Mutating a minibinder against the SAM domain of SAMD12

The target is the SAM domain of human sterile alpha motif domain-containing protein 12.

Target sequence: WTQQDVCKWLKKHCPNQYQIYSESFKQHDITGRALLRLTDKKLERMGIAQENLRQHILQQVLQLKVR

Starting binder: PPSRALRERVADEALRRFRRMMRRNFPGDAEVARRADETAELARRTGGDLAAIERILKPFPQEIFPLKKASKKKQSIISFILENLMEDAREEL

Modelled complex:
């Protein structure tokens, strides 16, 4: 997955918060490999300050790993 | 073990990503772009040694943004990018 593929995944699975996440993911060059390595701490470092937002992303990443 | 050619290709990809990301995150900043190109050339001379490349790239955020103003945020972005491209490169080997 390229960074563009990650952005498409975000738009599909996190549509309400897509703009906030998309800018941060672009700034940090989040590839598909990096997406699978995300943690709560890494998301906080990326500037996603709200715990609810971080947990929502991590829950979507977990569902992606299960597939 | 990975061949020398594979190690060099993976390293070149990582360094291209580094240069591209510095231009993307700091558009119009010619000094960042110039320093990224110089640092990538030094790292390229390692011949694909990812550990050596990481040592050369790691101090870049402090070298390019030494000011204490907003430099911590910019340094954090660069450090995060470096971690990702190095980890992606290691996973390919």
């Amino acid at each position: 997955w390229t960074q563009q593929d990650v952005c498409k995944w975000l738009k599909k699975h996190c549509p309400n918060q897509y703009q906030i996440y998309s800018e941060s993911f672009k700034q940090h060059d989040i590839t598909g490999r990096a997406l699978l390595r995300l943690t709560d701490k890494k998301l906080e470092r990326m500037g996603i300050a709200q715990e609810n937002l971080r947990q929502h992303i991590l829950q979507q990443v977990l569902q992606l790993k299960v597939r | 073990p990975p061949s020398r050619a594979l190690r060099e290709r993976v390293a070149d990809e990582a360094l291209r990503r580094f240069r591209r990301m510095m231009r993307r995150n700091f558009p119009g900043d010619a000094e960042v772009a110039r320093r990224a190109d110089e640092t990538a050339e030094l790292a390229r001379r390692t011949g694909g040694d990812l550990a050596a490349i990481e040592r050369i790239l790691k101090p870049f955020p402090q070298e390019i943004f030494p000011l204490k103003k907003a430099s911590k945020k910019k340094q954090s972005i660069i450090s995060f990018i470096l971690e990702n491209l190095m980890e992606d490169a290691r996973e390919e080997l």

All structures and outcomes described here are computed predictions, plausible but not verified by measurement.

1. P1S+K73E gives a predicted gain and becomes the baseline, the design on which further mutations are made. Neither position, in the binder's opening loop and helix 4 respectively, holds a target contact before or after. Elsewhere, binder Arg17 gains a hydrogen bond to the backbone of target Asp29, while binder Phe80 loses touch with target Ile30. The benefit appears indirect and cannot be assigned to either mutation.

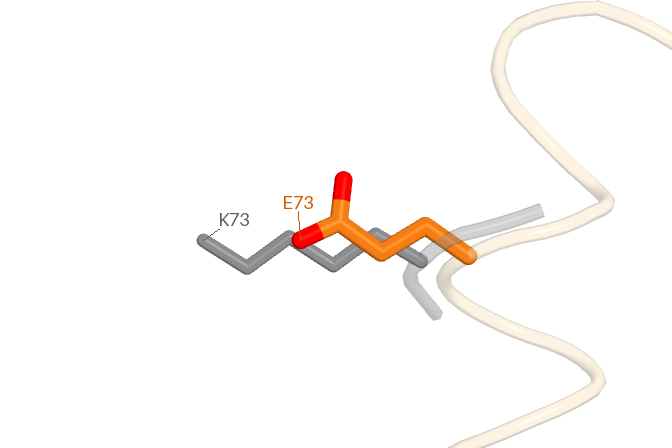
K73E, with the old side chain gray and the new one orange; target residues, blue in close-ups, are too distant to appear here. Each close-up shows one of several predicted models, with close polar atoms joined by dashes; the text goes by what most predictions agree on, which may be fewer bonds.

2. R20H, in helix 1, is predicted to be slightly helpful and is carried forward. Arg20 only grazes target Asp29, and His20 has no lasting contact. The small gain may come from adjustments elsewhere: binder Arg24 settles against target Lys26 and binder Asn84 bonds to the backbone of target His28, although Arg17 gives up its new backbone bond.

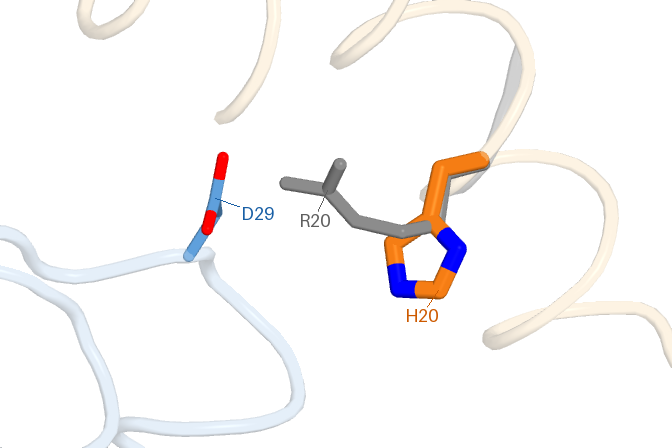
R20H beside target Asp29.

3. R24K leaves the prediction about level, so the baseline stands. In helix 1, Arg24 lies against target Lys26 despite their shared positive charge, whereas Lys24 merely brushes target Gln3 and Lys26. Salt bridges from binder Glu87 to target Arg37 and from binder Glu92 to target Arg33 also disappear, suggesting that neither is essential.

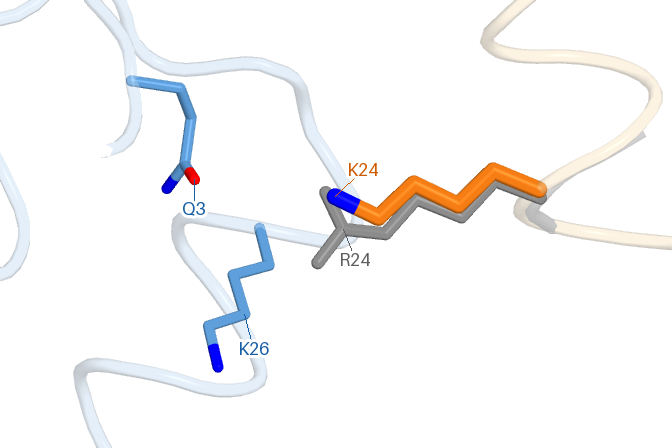
R24K with target Gln3 and Lys26.

4. H20R+I77R is a predicted loss and is set aside. Arg20 forms a salt bridge with target Asp29, and Arg77 in helix 4 reaches target His28 as well as Gln27, which Ile77 already touches. However, binder Asn25 and Asn84 lose their hydrogen bonds to the backbone of target Gln27 and His28. Added contacts at the mutated sites do not guarantee a better design.

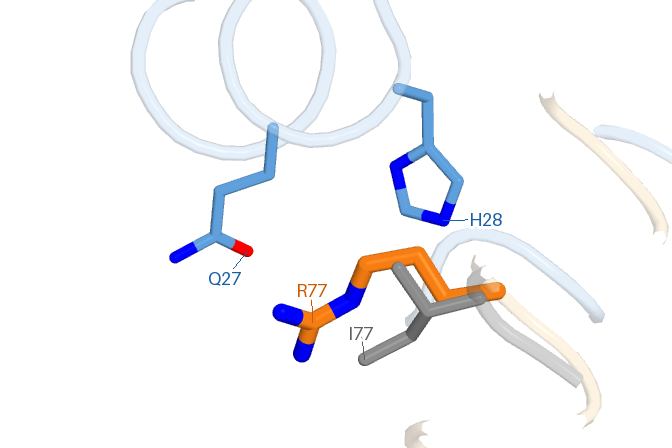
I77R with target Gln27 and His28.

5. E91Q is predicted to be harmless but brings no gain and is not kept. Glu91, late in helix 4, forms salt bridges with target Arg33 and Arg37. Neutral glutamine still rests against Arg33 and hydrogen-bonds to Arg37, so a polar side chain of similar length seems sufficient here.

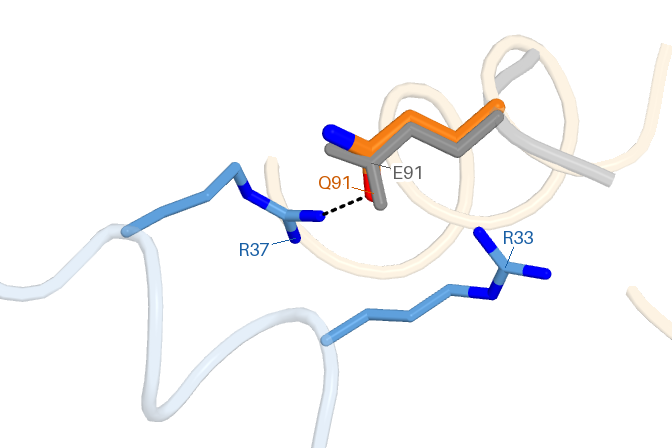
E91Q alongside target Arg33 and Arg37.

6. K72P+I77R+E92A is predicted to be harmful and is dropped. Position 72 has no steady target contact, but proline could disturb helix 4 because it lacks a backbone amide hydrogen. Arg77 meets target Gln27 as isoleucine does, while Ala92 cannot keep the salt bridge to target Arg33. The trial does not separate these effects.

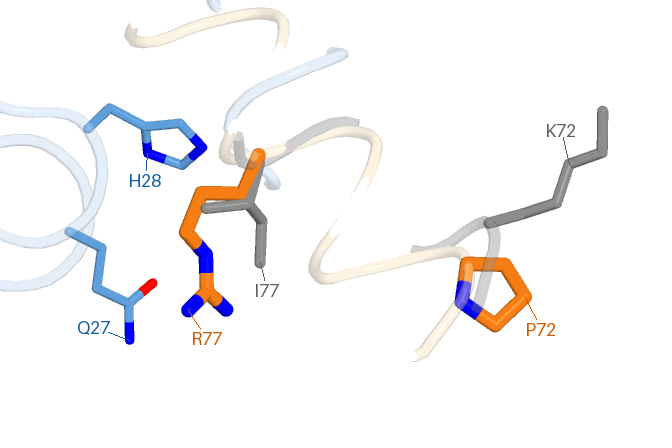
I77R and K72P, shown with target Gln27 and His28.

7. T39R makes no appreciable predicted difference, leaving the baseline in place. Neither threonine nor arginine engages the target from this helix 2 position, which may be why the extra size and charge are tolerated.

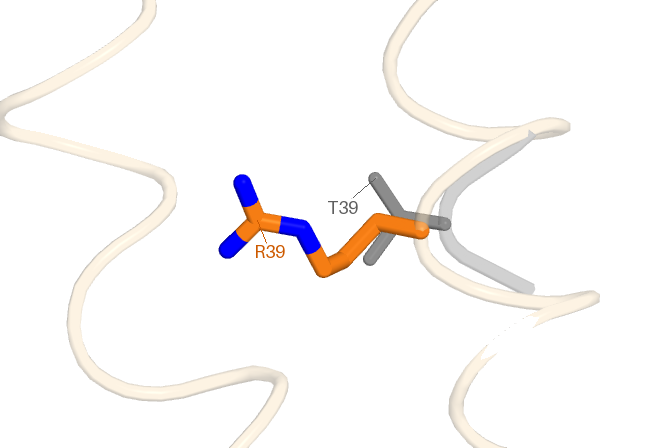
T39R, with no target residue near enough to draw.

8. R24A+I77R comes out neutral in the prediction and is not adopted. Alanine removes both the contact with target Lys26 and the close approach of like charges, effects that may offset each other. Position 77 exchanges its contact with target Gln27 for one with His28.

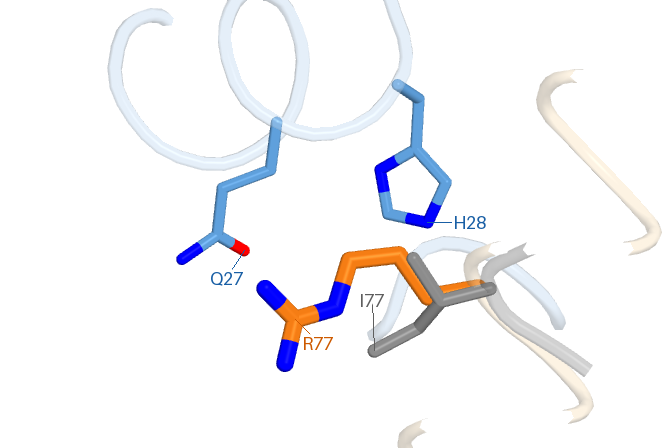
I77R near target Gln27 and His28.

9. D88Y causes a large predicted loss and is rejected. Asp88 in helix 4 hydrogen-bonds to target Thr31, lies against Arg33 and forms a salt bridge with Arg37. With tyrosine, the binder can no longer be placed reliably on the target. A bulky, uncharged ring probably cannot replace a short carboxylate in this positively charged site.

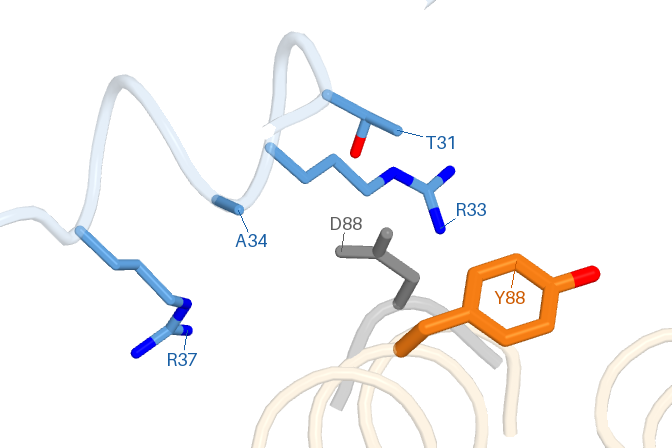
D88Y among target Thr31, Arg33, Ala34 and Arg37.

10. A36S+E38R yields a predicted loss and is discarded. Both helix 2 positions lack stable target contacts before and after. Binder Arg24 moves from target Lys26 to a hydrogen bond with Gln3, and binder Ile81 picks up target Asp29, but these shifts do not clearly explain the result.

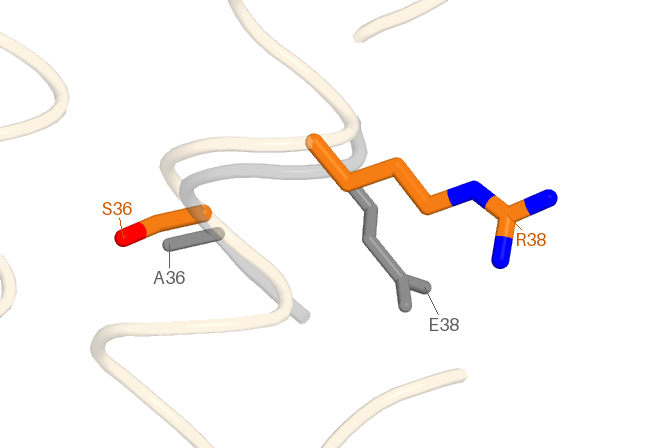
A36S and E38R, with no target residue in drawing range.

11. E92I is predicted to be harmless, though without a benefit to carry forward. Near the end of helix 4, the salt bridge to target Arg33 gives way to a glancing contact. As in trial 3, this bridge looks dispensable, perhaps because binder Glu91 also pairs with that arginine.

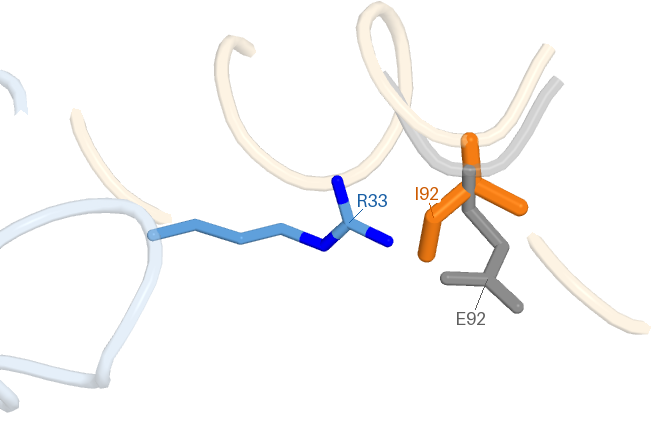
E92I next to target Arg33.

12. M21R+F80S+D88N is predicted to be very harmful and is rejected. In the baseline, Met21 touches target Asp29, and the Phe80 ring nestles among target His28, Lys42, Arg45 and Met46. The mutant loses that ring along with the charge that Asp88 offers target Arg37, and its placement becomes uncertain. Any of the three mutations could contribute.

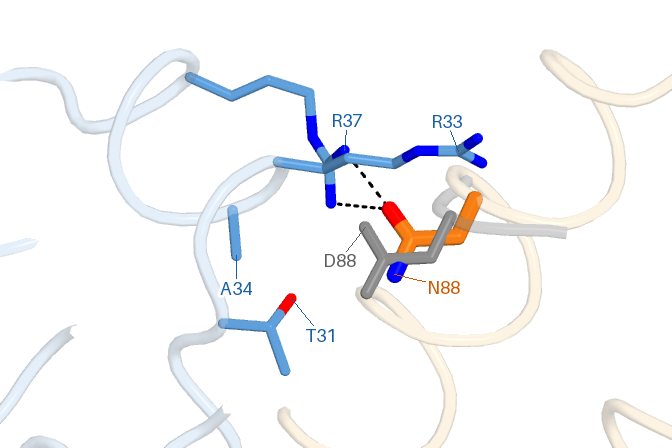
D88N with target Thr31, Arg33, Ala34 and Arg37.

13. H20R+K74I+I77R delivers a predicted gain and becomes the new baseline. Arg20 skims target Asp29, and Arg77 lies along target Gln27 and His28. Binder Ile81 gains contact with target Asp29, while binder Asn84 trades its bond to the target His28 backbone for contact with Ala34 and a hydrogen bond to Arg37. Only K74I distinguishes this design from that of trial 4, so it appears to make the difference in this combination. Neither Lys74 nor Ile74 steadily touches the target, which suggests an indirect effect, possibly on how helix 4 sits.

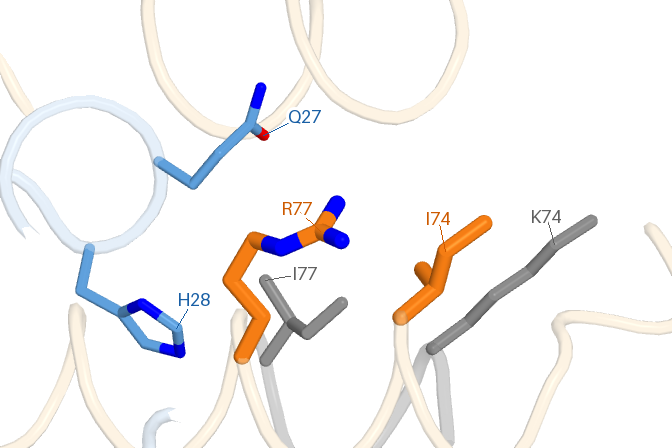
I77R and K74I, shown with target Gln27 and His28.

14. R20E+S76Q produces neither a predicted gain nor a loss and is not retained. Glu20 gives up the faint contact with target Asp29. In helix 4, Gln76 hydrogen-bonds to the backbone of target Arg45, a residue the shorter serine hardly reaches. The two effects may be small, or they may cancel.

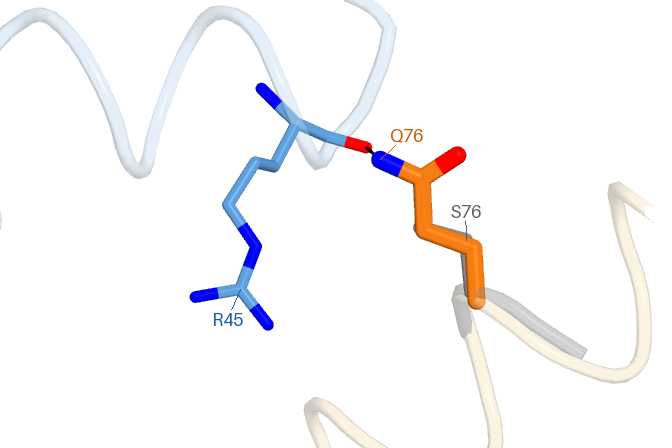
S76Q beside target Arg45.

15. N84Y brings a large predicted loss, so asparagine stays. Asn84 sits against target Ala34 and hydrogen-bonds to Arg37, whereas the tyrosine variant has no dependable modelled position on the target. As at binder position 88, one helical turn away, there seems to be room for a small polar group but not an aromatic ring.

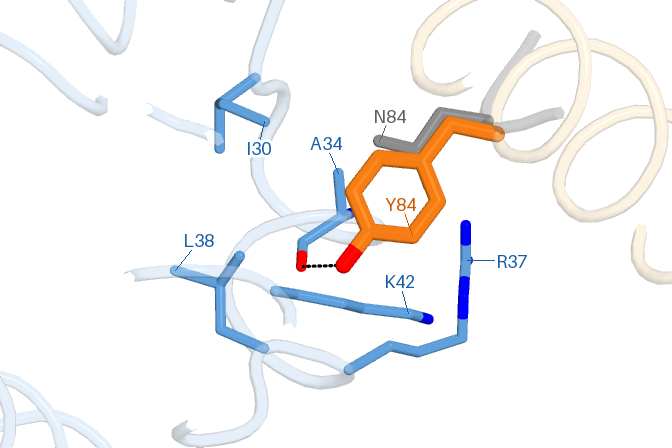
N84Y among target Ile30, Ala34, Arg37, Leu38 and Lys42.

16. R17G+R24D+E83W is predicted to be strongly harmful and is dropped. In the baseline, Arg17 pairs with target Asp29, Arg24 bonds to the backbone of target Lys26, and Glu83 pairs with target Arg45. No trustworthy arrangement emerges for the mutant. Losing complementary charges on both helix 1 and helix 4 is a plausible cause, though no single mutation can be blamed.

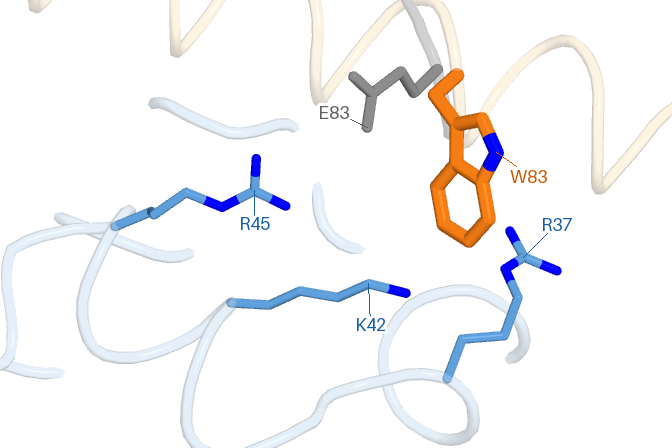
E83W with target Arg37, Lys42 and Arg45.

17. With S76E+R77L+D88R, the predicted loss is large and the baseline is kept. The complex is too uncertain for new contacts to be read. Replacing Asp88 with arginine would put a positive charge near target Arg33 and Arg37, a likely problem, but the changes facing target Arg45, Gln27 and His28 may also matter.

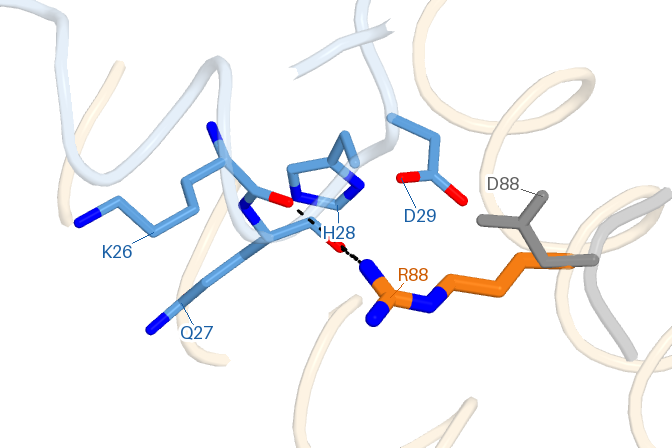
D88R with target Lys26, Gln27, His28 and Asp29, the old binder superimposed on the new pose.

18. A36S alone is predicted to be harmful and is not kept. Neither side chain engages the target, yet binder Ile81 loses contact with target Asp29 and binder Glu92 lies less closely against target Arg33, while binder Arg77 gains a hydrogen bond to target Gln27. Serine favors helices less than alanine does, so a less stable helix 2 could underlie both this result and trial 10.

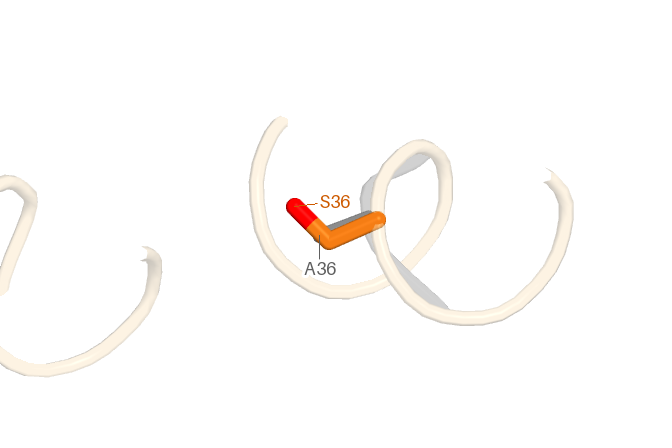
A36S, with no target residue close enough to show.

19. F80A+E83V+E92Q results in a predicted loss and is set aside. Phe80 spans target His28, Ile30, Lys42, Arg45 and Met46, whereas Ala80 reaches only Arg45. Val83 touches that arginine without a salt bridge, and Gln92 leaves target Arg33 for Arg37. The binder shifts on the target, plausibly for want of its aromatic anchor, although F80A is not tested alone.

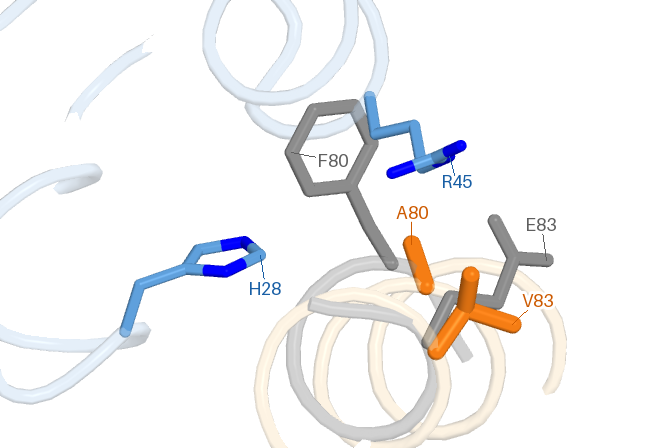
F80A and E83V with target His28 and Arg45, the old binder superimposed on the new pose.

The best design is that of trial 13, which differs from the start by P1S+K73E+K74I+I77R, position 20 having returned to arginine. It represents a large predicted gain over the starting binder, and its interface is modelled with moderate confidence.

Final binder: SPSRALRERVADEALRRFRRMMRRNFPGDAEVARRADETAELARRTGGDLAAIERILKPFPQEIFPLKKASKEIQSRISFILENLMEDAREEL

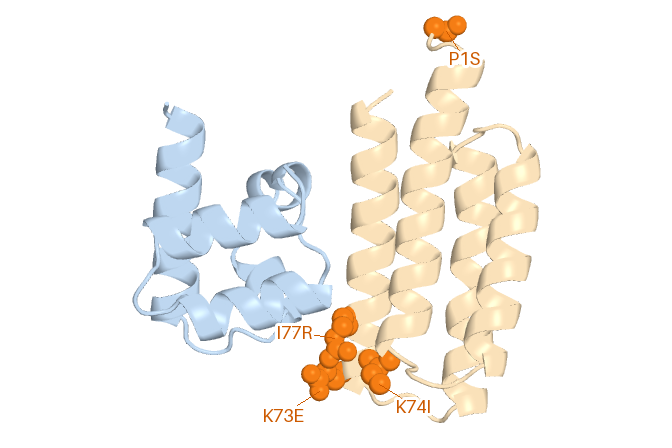
The final complex, with the target pale blue, the binder pale orange and side chains that differ from the start as orange spheres.

The predictions favor a binder whose helix 4 carries most of the interface. A short acidic residue at position 88 suits target Thr31, Arg33 and Arg37, and a small polar residue at 84 suits target Ala34 and Arg37. Combined mutations suggest, less directly, keeping a large aromatic at 80 for the patch around target Ile30 and Met46, an acid at 83 for target Arg45, and arginine at 17 for target Asp29. Binder Ile81 and Arg77 cover the region around target His28, although Arg77 is part of a gain only alongside Ile74.

Binder positions 24, 39, 91 and 92 tolerate the single substitutions tried. The predictions disfavor tyrosine at 84 or 88, combinations that strip away Phe80 or the central charge pairs, and serine at 36, even though that position makes no steady contact with the target.